The target is a DUF2917 domain-containing protein from Neisseriales, possibly a single domain of it: MNTQLSLTPNEVIRLPTGSRWECVGGIGWLTQHGQDVKLRCGFAIDITDPAGAVVEAMGGALQLRLSDSAPVAFGRLIESRRRLA

The starting antibody Fv, with heavy and light chains each numbered sequentially: VH: QVQLVQSGGEVKKPGASVKVSCKASGYTSTGYDISWVRQAPGQGLEWMGWIDTNSGDTKYAQKVQGRVSMTIDTHTSTANMELRSLRSDDTAVYYCAKIKGIGGGIYLNYAFDVWGQGTTVTVSS VL: DVVMTQSPLSLPVTLGQPASISCRSSQSLRTPNGNNILSWFQQRPGQSPRRLIYKASNRASGVPDRFSGSGSGTDFTLKISRVEAEDVGVYYCMQVLHYPPTFGGGTKVEIK

In silico complex, binder last:
């Protein structure tokens, strides 16, 4: 089982390229490749920007879990829309 | 409480290499990065690169790319920075500084919250 | 790279009087949540840098309340409400939101 992190709305974290993260609590606001993505609880995202991704918590605390890497058979499990309000 | 303790100052000739160590003492969280910053006499701060202490992954500033190697010994909690092919303009105080991290992520709010005491490297013929 | 421009380069002040230091970044340091990822550091003569302010306006632990930070986006200010002798040194702004991390050129505060 993988590393979990918690992020308050006052905290900002950069997640490393090549990693995959699942939202297990709260809602995340994630920016990579110049695009903003709302990461909802139960969804995961692959960090593909070479500079990493900048993440903040929306509203309340955000809980993220680092997913085990698997060979890329299924691609990403998420995501959704960018620039969501 | 974390402290960063660096190795002693060194005098080197042009063309030589120098290795500066930075040991984290006291209790540390499970994840952090070490950044290296140098300061030439009378000059400002210049970022040189950082190393993820968990994975060993590095990123180097373009100006020193190809001449610098950063490593971590997790058993001793000691980061090392080696700068090769020294020139007189590499004369500087070299600092290590901590960035809070976990799982490869870096908390930007807490960047450079703890600094080492500095290591003076003098390059002269 | 994000350029961090400080002014003034040298700031002579009278003890007990206020001091104000400006920092401008070439790119916005504001996140979508409105956090401004800008830090201020103090370097006393002969010492390593010490973090004073993070997120533009938050004092680091142990920093006296005479230090305050303000600003957003690309324009930031560090103020010392009442300069004391121990405040002599060079002050740097820094950003880490954009890769690579970059520092301002520094502002030397000295007592006149």
């Amino acid at each position: 089982m993988n590393t979990q992190l918690s992020l308050t709305p006052n905290e900002v974290i950069r997640l490393p390229t090549g990693s995959r993260w699942e939202c297990v609590g709260g809602i995340g606001w994630l920016t990579q490749h110049g695009q903003d993505v709302k990461l909802r609880c139960g969804f995961a995202i692959d960090i593909t920007d070479p500079a990493g991704a900048v993440v903040e918590a929306m509203g309340g605390a955000l809980q993220l879990r680092l997913s085990d890497s698997a060979p890329v058979a299924f691609g990403r499990l998420i995501e959704s829309r960018r620039r969501l309000a | 409480q974390v402290q960063l303790v660096q190795s002693g100052g060194e005098v080197k000739k042009p063309g030589a290499s120098v290795k500066v160590s930075c040991k984290a003492s006291g209790y540390t969280s499970t994840g952090y990065d070490i950044s290296w910053v140098r300061q030439a006499p009378g000059q400002g701060l210049e970022w040189m690169g950082w190393i993820d202490t968990n994975s060993g992954d590095t990123k180097y500033a373009q100006k020193v790319q190809g001449r610098v190697s950063m490593t971590i010994d997790t058993h001793t909690s000691t980061a090392n920075m080696e700068l090769r092919s020294l020139r007189s303009d590499d004369t500087a105080v070299y600092y290590c500084a901590k960035i809070k991290g976990i799982g490869g992520g870096i908390y930007l709010n807490y960047a450079f919250d703890v600094w080492g005491q500095g290591t003076t490297v003098t390059v002269s013929s | 790279d994000v350029v961090m421009t400080q002014s003034p380069l040298s700031l002579p002040v009278t003890l007990g009087q206020p001091a104000s230091i400006s920092c401008r970044s070439s790119q916005s340091l504001r996140t979508p949540n409105g956090n401004n990822i800008l830090s201020w550091f103090q370097q006393r003569p002969g010492q390593s840098p010490r973090r004073l302010i993070y997120k533009a306006s938050n004092r680091a632990s142990g920093v006296p309340d005479r230090f305050s930070g303000s600003g957003s986006g690309t324009d930031f200010t560090l103020k010392i409400s009442r300069v004391e002798a121990e405040d002599v040194g060079v002050y740097y702004c820094m950003q880490v939101l954009h890769y690579p991390p970059t520092f301002g050129g520094g502002t030397k505060v000295e007592i006149k």

All structures and binding changes here are computed predictions, not measurements.

Briefly, what do heavy p.Gly104Ile, heavy p.Ile106Tyr and light p.Thr31His do to predicted binding? They impair it severely. In the starting design, heavy Gly104 grazes target Arg14 and Pro16, and heavy Ile106 pairs backbone to backbone with Arg14. Light Thr31 lies against target Val12 and hydrogen-bonds to target Glu56. The mutant cannot be placed reliably, so its contacts are unknown, but the larger side chains may crowd these loops. The starting design remains the current lead.

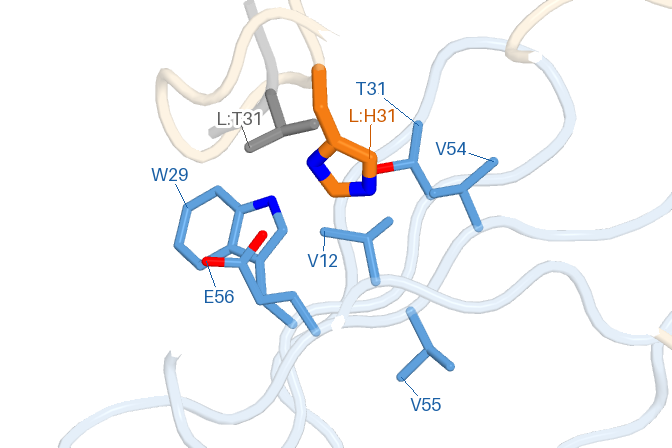
Light p.Thr31His near target Val12, Trp29 and Glu56, with the old side chain gray, the new one orange and target residues blue. These views use one predicted model apiece and draw its polar contacts as dashes; the text goes by what most predictions agree on, which may be fewer bonds.

Is a mutant with heavy p.Gly105Tyr, heavy p.Leu108Lys and light p.Asn35Asp predicted to bind more strongly or more weakly than the current lead? Far more weakly. Heavy Gly105 skims the target from Ile13 to Pro16, heavy Leu108 rests against target Val12 and Arg14, and light Asn35 hydrogen-bonds to target Glu56 and the Pro9 backbone. No trustworthy arrangement emerges for the mutant. Repulsion is plausible, since lysine would face Arg14 and aspartate would face Glu56.

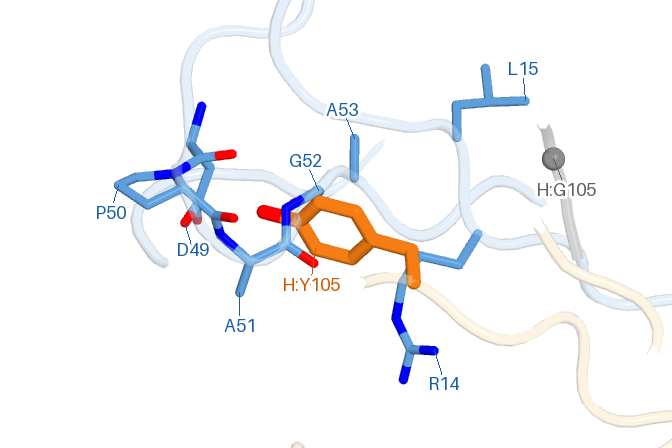
Heavy p.Gly105Tyr, overlaid on the earlier design's pose, near target Arg14, Leu15 and Pro50.

Are heavy p.Gly104Asp and heavy p.Ile106Glu good or bad for modelled binding? Bad. Heavy Glu106 keeps the backbone pairing with target Arg14 and adds a salt bridge to it, while heavy Asp104 settles against target Pro16. However, heavy Tyr107 loses contact with target Leu7, and heavy Tyr110 no longer lies against target Glu11. An exposed salt bridge may be worth too little to offset a disturbed CDR-H3.

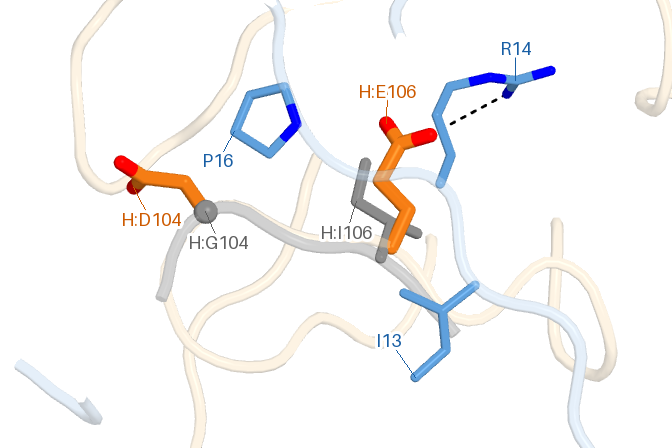
Heavy p.Ile106Glu and p.Gly104Asp beside target Ile13, Arg14 and Pro16.

In short, how do heavy p.Gly103Gln, light p.Thr31Pro and light p.Asn33Gln affect expected binding? They impair it. Heavy Gly103 only brushes target Thr3, Trp21 and Leu66, whereas light Thr31 and Asn33 in CDR-L1 hydrogen-bond to target Glu56. The mutant's placement is too uncertain to read. Proline has neither a hydroxyl nor a backbone NH to offer Glu56, which could contribute.

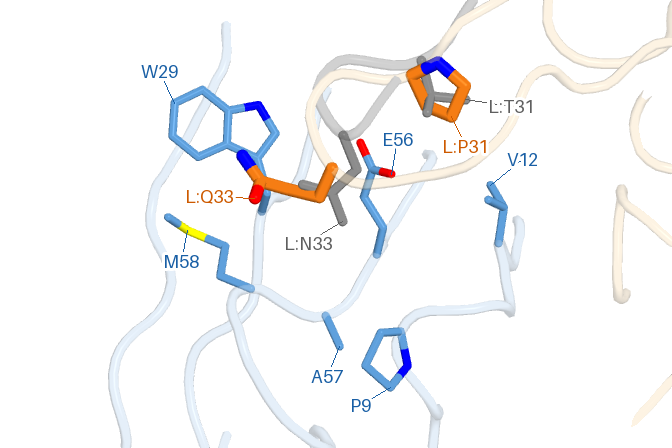
Light p.Asn33Gln and p.Thr31Pro near target Trp29, Glu56 and Ala57.

Does combining heavy p.Gly103Leu with heavy p.Asn109Asp make a stronger or weaker predicted binder? Stronger, and this mutant becomes the current lead. Heavy Leu103 nestles against target Thr3, Gln4 and Trp21, a surface that glycine hardly reaches. Heavy Asp109 lacks the asparagine's hydrogen bond to the target Val12 backbone in this model, and heavy Tyr107 and Tyr110 lose some packing. Burying leucine against tryptophan is an attractive explanation, though neither mutation is tested alone.

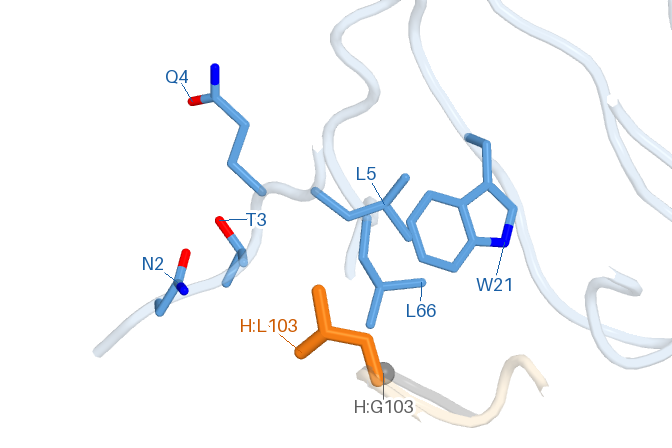
Heavy p.Gly103Leu among target Thr3, Gln4, Leu5 and Trp21.

Good or bad for computed binding: heavy p.Ile102Asn with light p.Val96Pro? Good, and both are carried forward. Heavy Asn102 touches target Leu5 as isoleucine does. Light Pro96 in CDR-L3 keeps the backbone hydrogen bond to target Arg14, which proline can accept through its carbonyl. Heavy Tyr107 regains target Leu7 and Glu11, while light Asn35 slips off target Val12. The mutated residues' own contacts do not explain the gain, so a change in loop shape is possible.

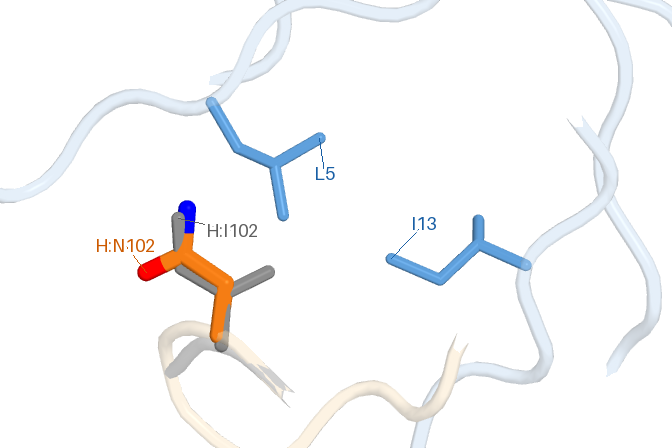
Heavy p.Ile102Asn beside target Leu5 and Ile13.

Briefly, what happens to predicted binding with heavy p.Asp33Phe, heavy p.Asp57Thr and light p.Arg30Gln? It improves, and all three join the current lead. These positions lie in CDR-H1, CDR-H2 and CDR-L1, and none touches the target consistently before or after. Contacts therefore offer no explanation. Each mutation removes a charge, which might act indirectly.

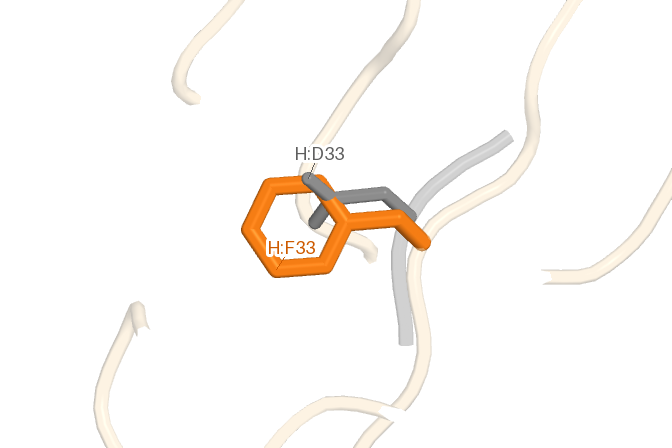
Heavy p.Asp33Phe, with no target residue near enough to draw.

Is the mutant carrying heavy p.Asp109Ser and light p.Asn35Tyr expected to be stronger or weaker than the current lead? Neither: it is about on par and is not kept. In the lead's model, heavy Asp109 hydrogen-bonds to the target Val12 backbone but sits near the like charge of target Glu11. Serine keeps the bond without the charge, and heavy Tyr110 engages Glu11 again. Light Tyr35 gives up its bond to target Glu56, instead lying along target Pro9 and Asn10 and bonding to the latter. Gains and losses may cancel.

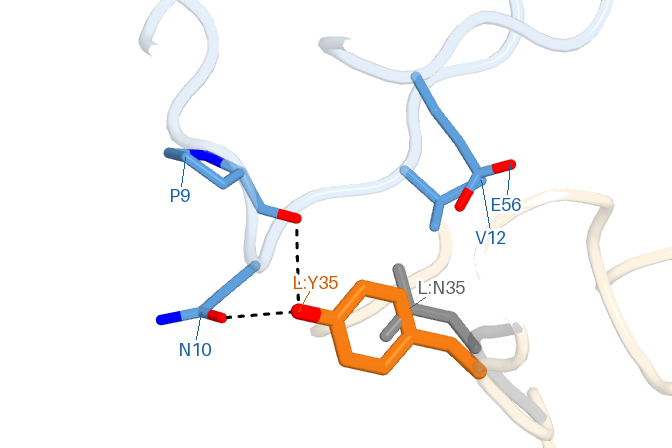
Light p.Asn35Tyr beside target Pro9, Asn10, Val12 and Glu56.

Are heavy p.Gly105Ser, light p.Thr31Ser and light p.Lys55Ala good or bad for binding in the model? Bad. Heavy Ser105 gains contact with target Leu15, but heavy Leu108 shifts from target Arg14 to Ile13. Light Ser31 still hydrogen-bonds to target Glu56 yet, lacking threonine's methyl, no longer presses against it. Light Ala55 in CDR-L2 cannot replace lysine's bond to the target Asn10 backbone. Several small losses probably add up.

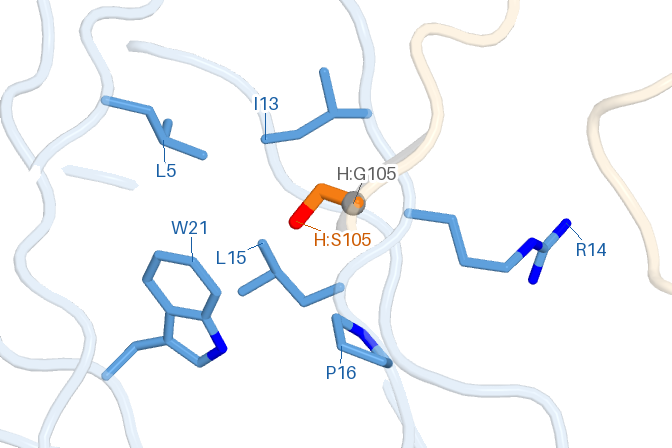
Heavy p.Gly105Ser near target Ile13, Arg14, Leu15 and Pro16.

In brief, how does predicted binding respond to heavy p.Tyr110Leu, light p.Asn33Tyr and light p.Pro96Arg? It falls sharply. Heavy Leu110 loses the tyrosine's faint contact with target Glu11. Light Tyr33 reaches target Met58 and trades a bond to the target Ala57 backbone for one to Gly59. Light Arg96 keeps its backbone bond to target Arg14 but brings a like charge. Bonds from heavy Lys59 to target Pro50 and from light Asn35 to target Pro9 vanish, suggesting a shift across the interface.

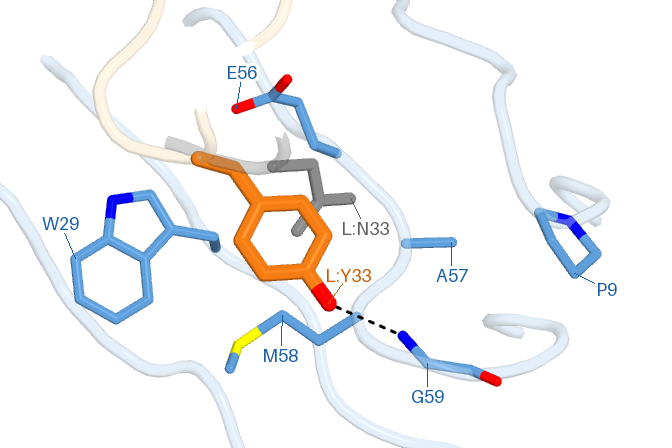
Light p.Asn33Tyr near target Glu56, Ala57, Met58 and Gly59.

Stronger or weaker than the current lead, by prediction: heavy p.Asp109Phe with light p.Thr31Val? Weaker. Heavy Phe109 covers target Asn10, Glu11 and Val12 but forfeits the hydrogen bond to the Val12 backbone. Light Val31 has threonine's shape without its hydroxyl, so it touches target Glu56 without bonding to it. Light Asn33 and Asn35 also lose their bonds to the target backbone. Nonpolar contact seems a poor exchange for hydrogen bonds here.

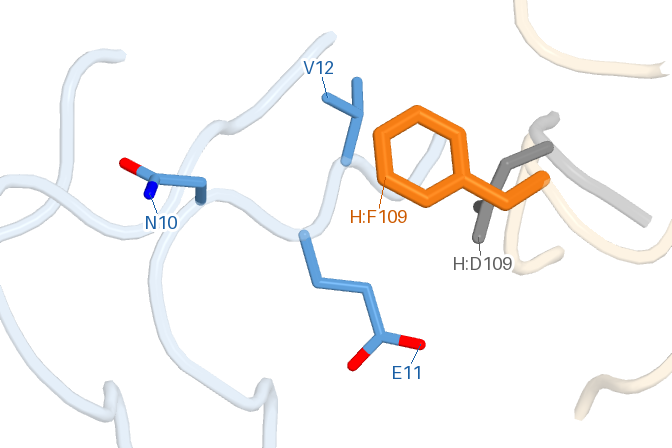
Heavy p.Asp109Phe beside target Asn10, Glu11 and Val12.

Is heavy p.Asp109Lys together with light p.Asn35Arg good or bad for expected binding? Bad. Light Arg35 turns the hydrogen bond with target Glu56 into a salt bridge. Heavy Lys109, however, forms none with target Glu11 and only grazes target Val12. Heavy Leu108 loses target Arg14 and Val54, and light Ile37 loses Val12. The long side chains may displace nonpolar packing that matters more than matching charges.

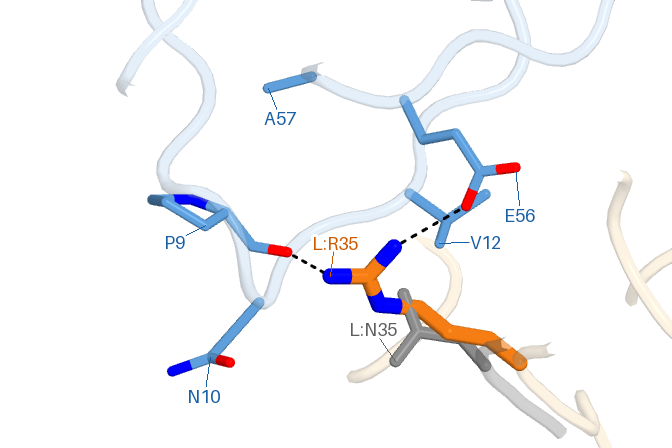
Light p.Asn35Arg near target Pro9, Val12 and Glu56.

Briefly, what do heavy p.Leu103Ser and light p.Leu97Asn mean for modelled binding? They impair it greatly. Heavy Ser103 still meets target Trp21 but no longer Thr3 or Gln4. Light Asn97 keeps its backbone bond to target Arg14 and loses target Val54, as does heavy Leu108. New hydrogen bonds from heavy Tyr107 and Tyr110 do not compensate. The likely cost is replacing leucines with smaller or more polar residues on separate nonpolar patches.

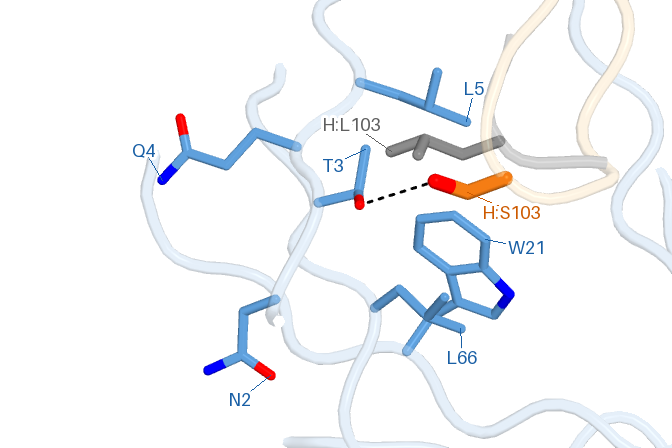
Heavy p.Leu103Ser near target Thr3, Gln4 and Trp21.

Is a mutant with heavy p.Ile106Arg and light p.Thr31Ser a stronger or weaker predicted binder than the current lead? Weaker. Heavy Arg106 preserves the backbone pairing but puts a positive charge beside target Arg14, which heavy Leu108 stops touching. Light Ser31 again keeps only its hydrogen bond to target Glu56. Repulsion may contribute, but glutamate and tyrosine at heavy 106 also appear in weaker mutants. Isoleucine's branched shape may simply suit this strand-like pairing.

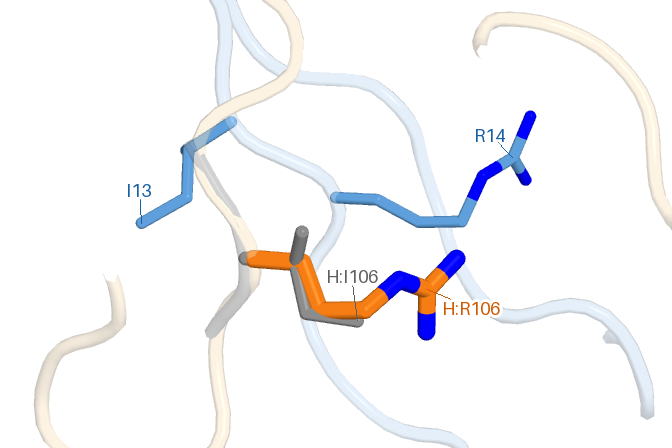
Heavy p.Ile106Arg beside target Ile13 and Arg14.

Good or bad for predicted binding: heavy p.Lys100His with heavy p.Leu108Ala? Very bad. Heavy His100 loses only the lysine's marginal contact with target Glu11. Heavy Ala108 still pairs with target Val12 but is too short to reach target Arg14 and Val54. Heavy Tyr107 also leaves Glu11, and light Pro96 loses its bond to Arg14. The pattern suggests that leucine supports the junction where both chains meet the target.

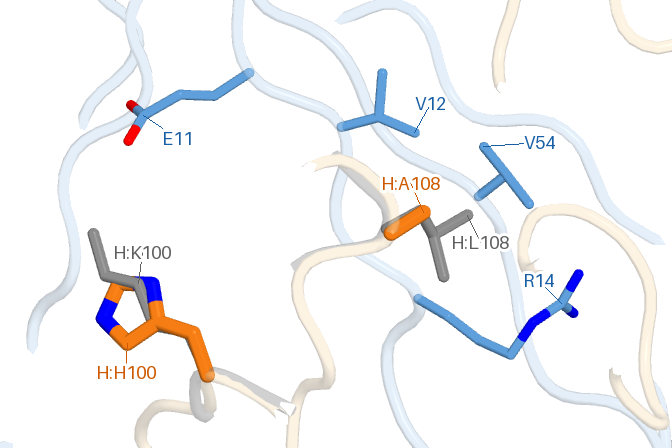
Heavy p.Leu108Ala and p.Lys100His near target Glu11, Val12, Arg14 and Val54.

In short, what is the computed effect on binding of heavy p.Gly104Glu and heavy p.Leu108Gly? A severe impairment. The mutant has no dependable placement, so new contacts cannot be assigned. Glycine removes the side chain that spans target Val12, Arg14 and Val54, and probably loosens CDR-H3. Glutamate, like isoleucine and aspartate before it, replaces a glycine near target Pro16 that the loop may need in order to turn.

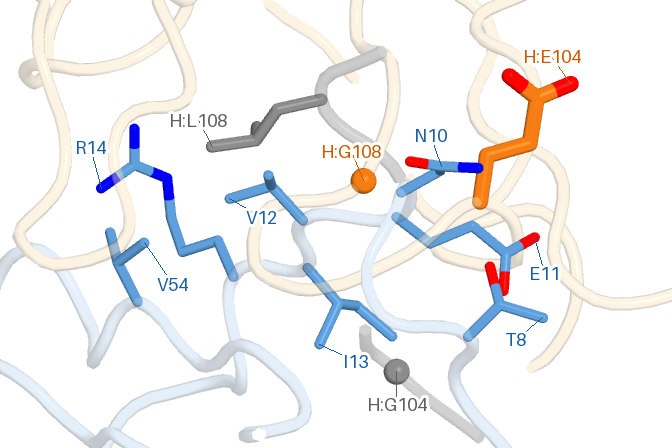
Heavy p.Leu108Gly and p.Gly104Glu, overlaid on the earlier design's pose, near target Val12, Arg14 and Val54.

Are heavy p.Leu103Ser and heavy p.Tyr107Gly expected to make a stronger or weaker binder than the current lead? Much weaker. Heavy Ser103 now only skirts target Gln4, Leu5 and Trp21. Heavy Gly107 lacks the ring that lies against target Glu11 and Ile13, and heavy Leu108 loses target Arg14. CDR-H3 appears to need bulky side chains at these positions to cover the surface beneath it.

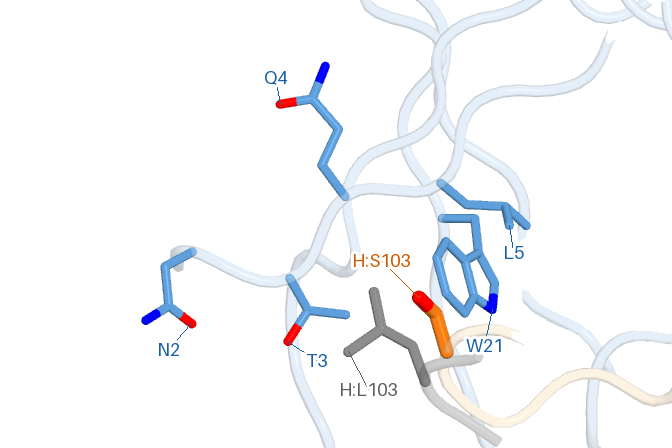
Heavy p.Leu103Ser beside target Gln4, Leu5 and Trp21.

The best design overall is the current lead, which has a confidently modelled interface and is predicted to bind far better than the start. It carries heavy p.Asp33Phe, p.Asp57Thr, p.Ile102Asn, p.Gly103Leu and p.Asn109Asp, plus light p.Arg30Gln and p.Val96Pro.

Its sequence is: VH: QVQLVQSGGEVKKPGASVKVSCKASGYTSTGYFISWVRQAPGQGLEWMGWIDTNSGTTKYAQKVQGRVSMTIDTHTSTANMELRSLRSDDTAVYYCAKIKGNLGGIYLDYAFDVWGQGTTVTVSS VL: DVVMTQSPLSLPVTLGQPASISCRSSQSLQTPNGNNILSWFQQRPGQSPRRLIYKASNRASGVPDRFSGSGSGTDFTLKISRVEAEDVGVYYCMQPLHYPPTFGGGTKVEIK

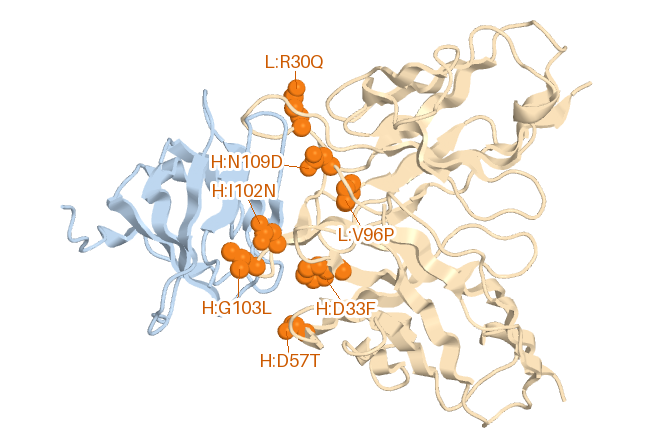
The whole final complex, with the target pale blue, the binder pale orange and side chains that differ from the start as orange spheres.

What does this target want from a binder? Because every mutant combines mutations, preferences at single positions remain inferences. The predictions favor a CDR-H3 that pairs backbone to backbone with target Val12 and Arg14, through heavy Leu108 and Ile106. Around that pairing they favor large hydrophobic or aromatic side chains: heavy Leu103 against target Trp21, heavy Tyr107 against target Ile13, and heavy Leu108 and light Leu97 against target Val54. Heavy 109 seems best kept small and polar, and heavy 104 and 105 left as glycine.

Near target Glu56 and the Pro9–Asn10 loop, the predictions favor hydrogen-bonding partners: light Thr31, Asn33, Asn35 and Lys55, with tyrosine apparently tolerated at light 35. They disfavor shrinking the hydrophobic anchors, replacing light Thr31, placing positive charge beside target Arg14, and adding salt bridges at the expense of existing packing.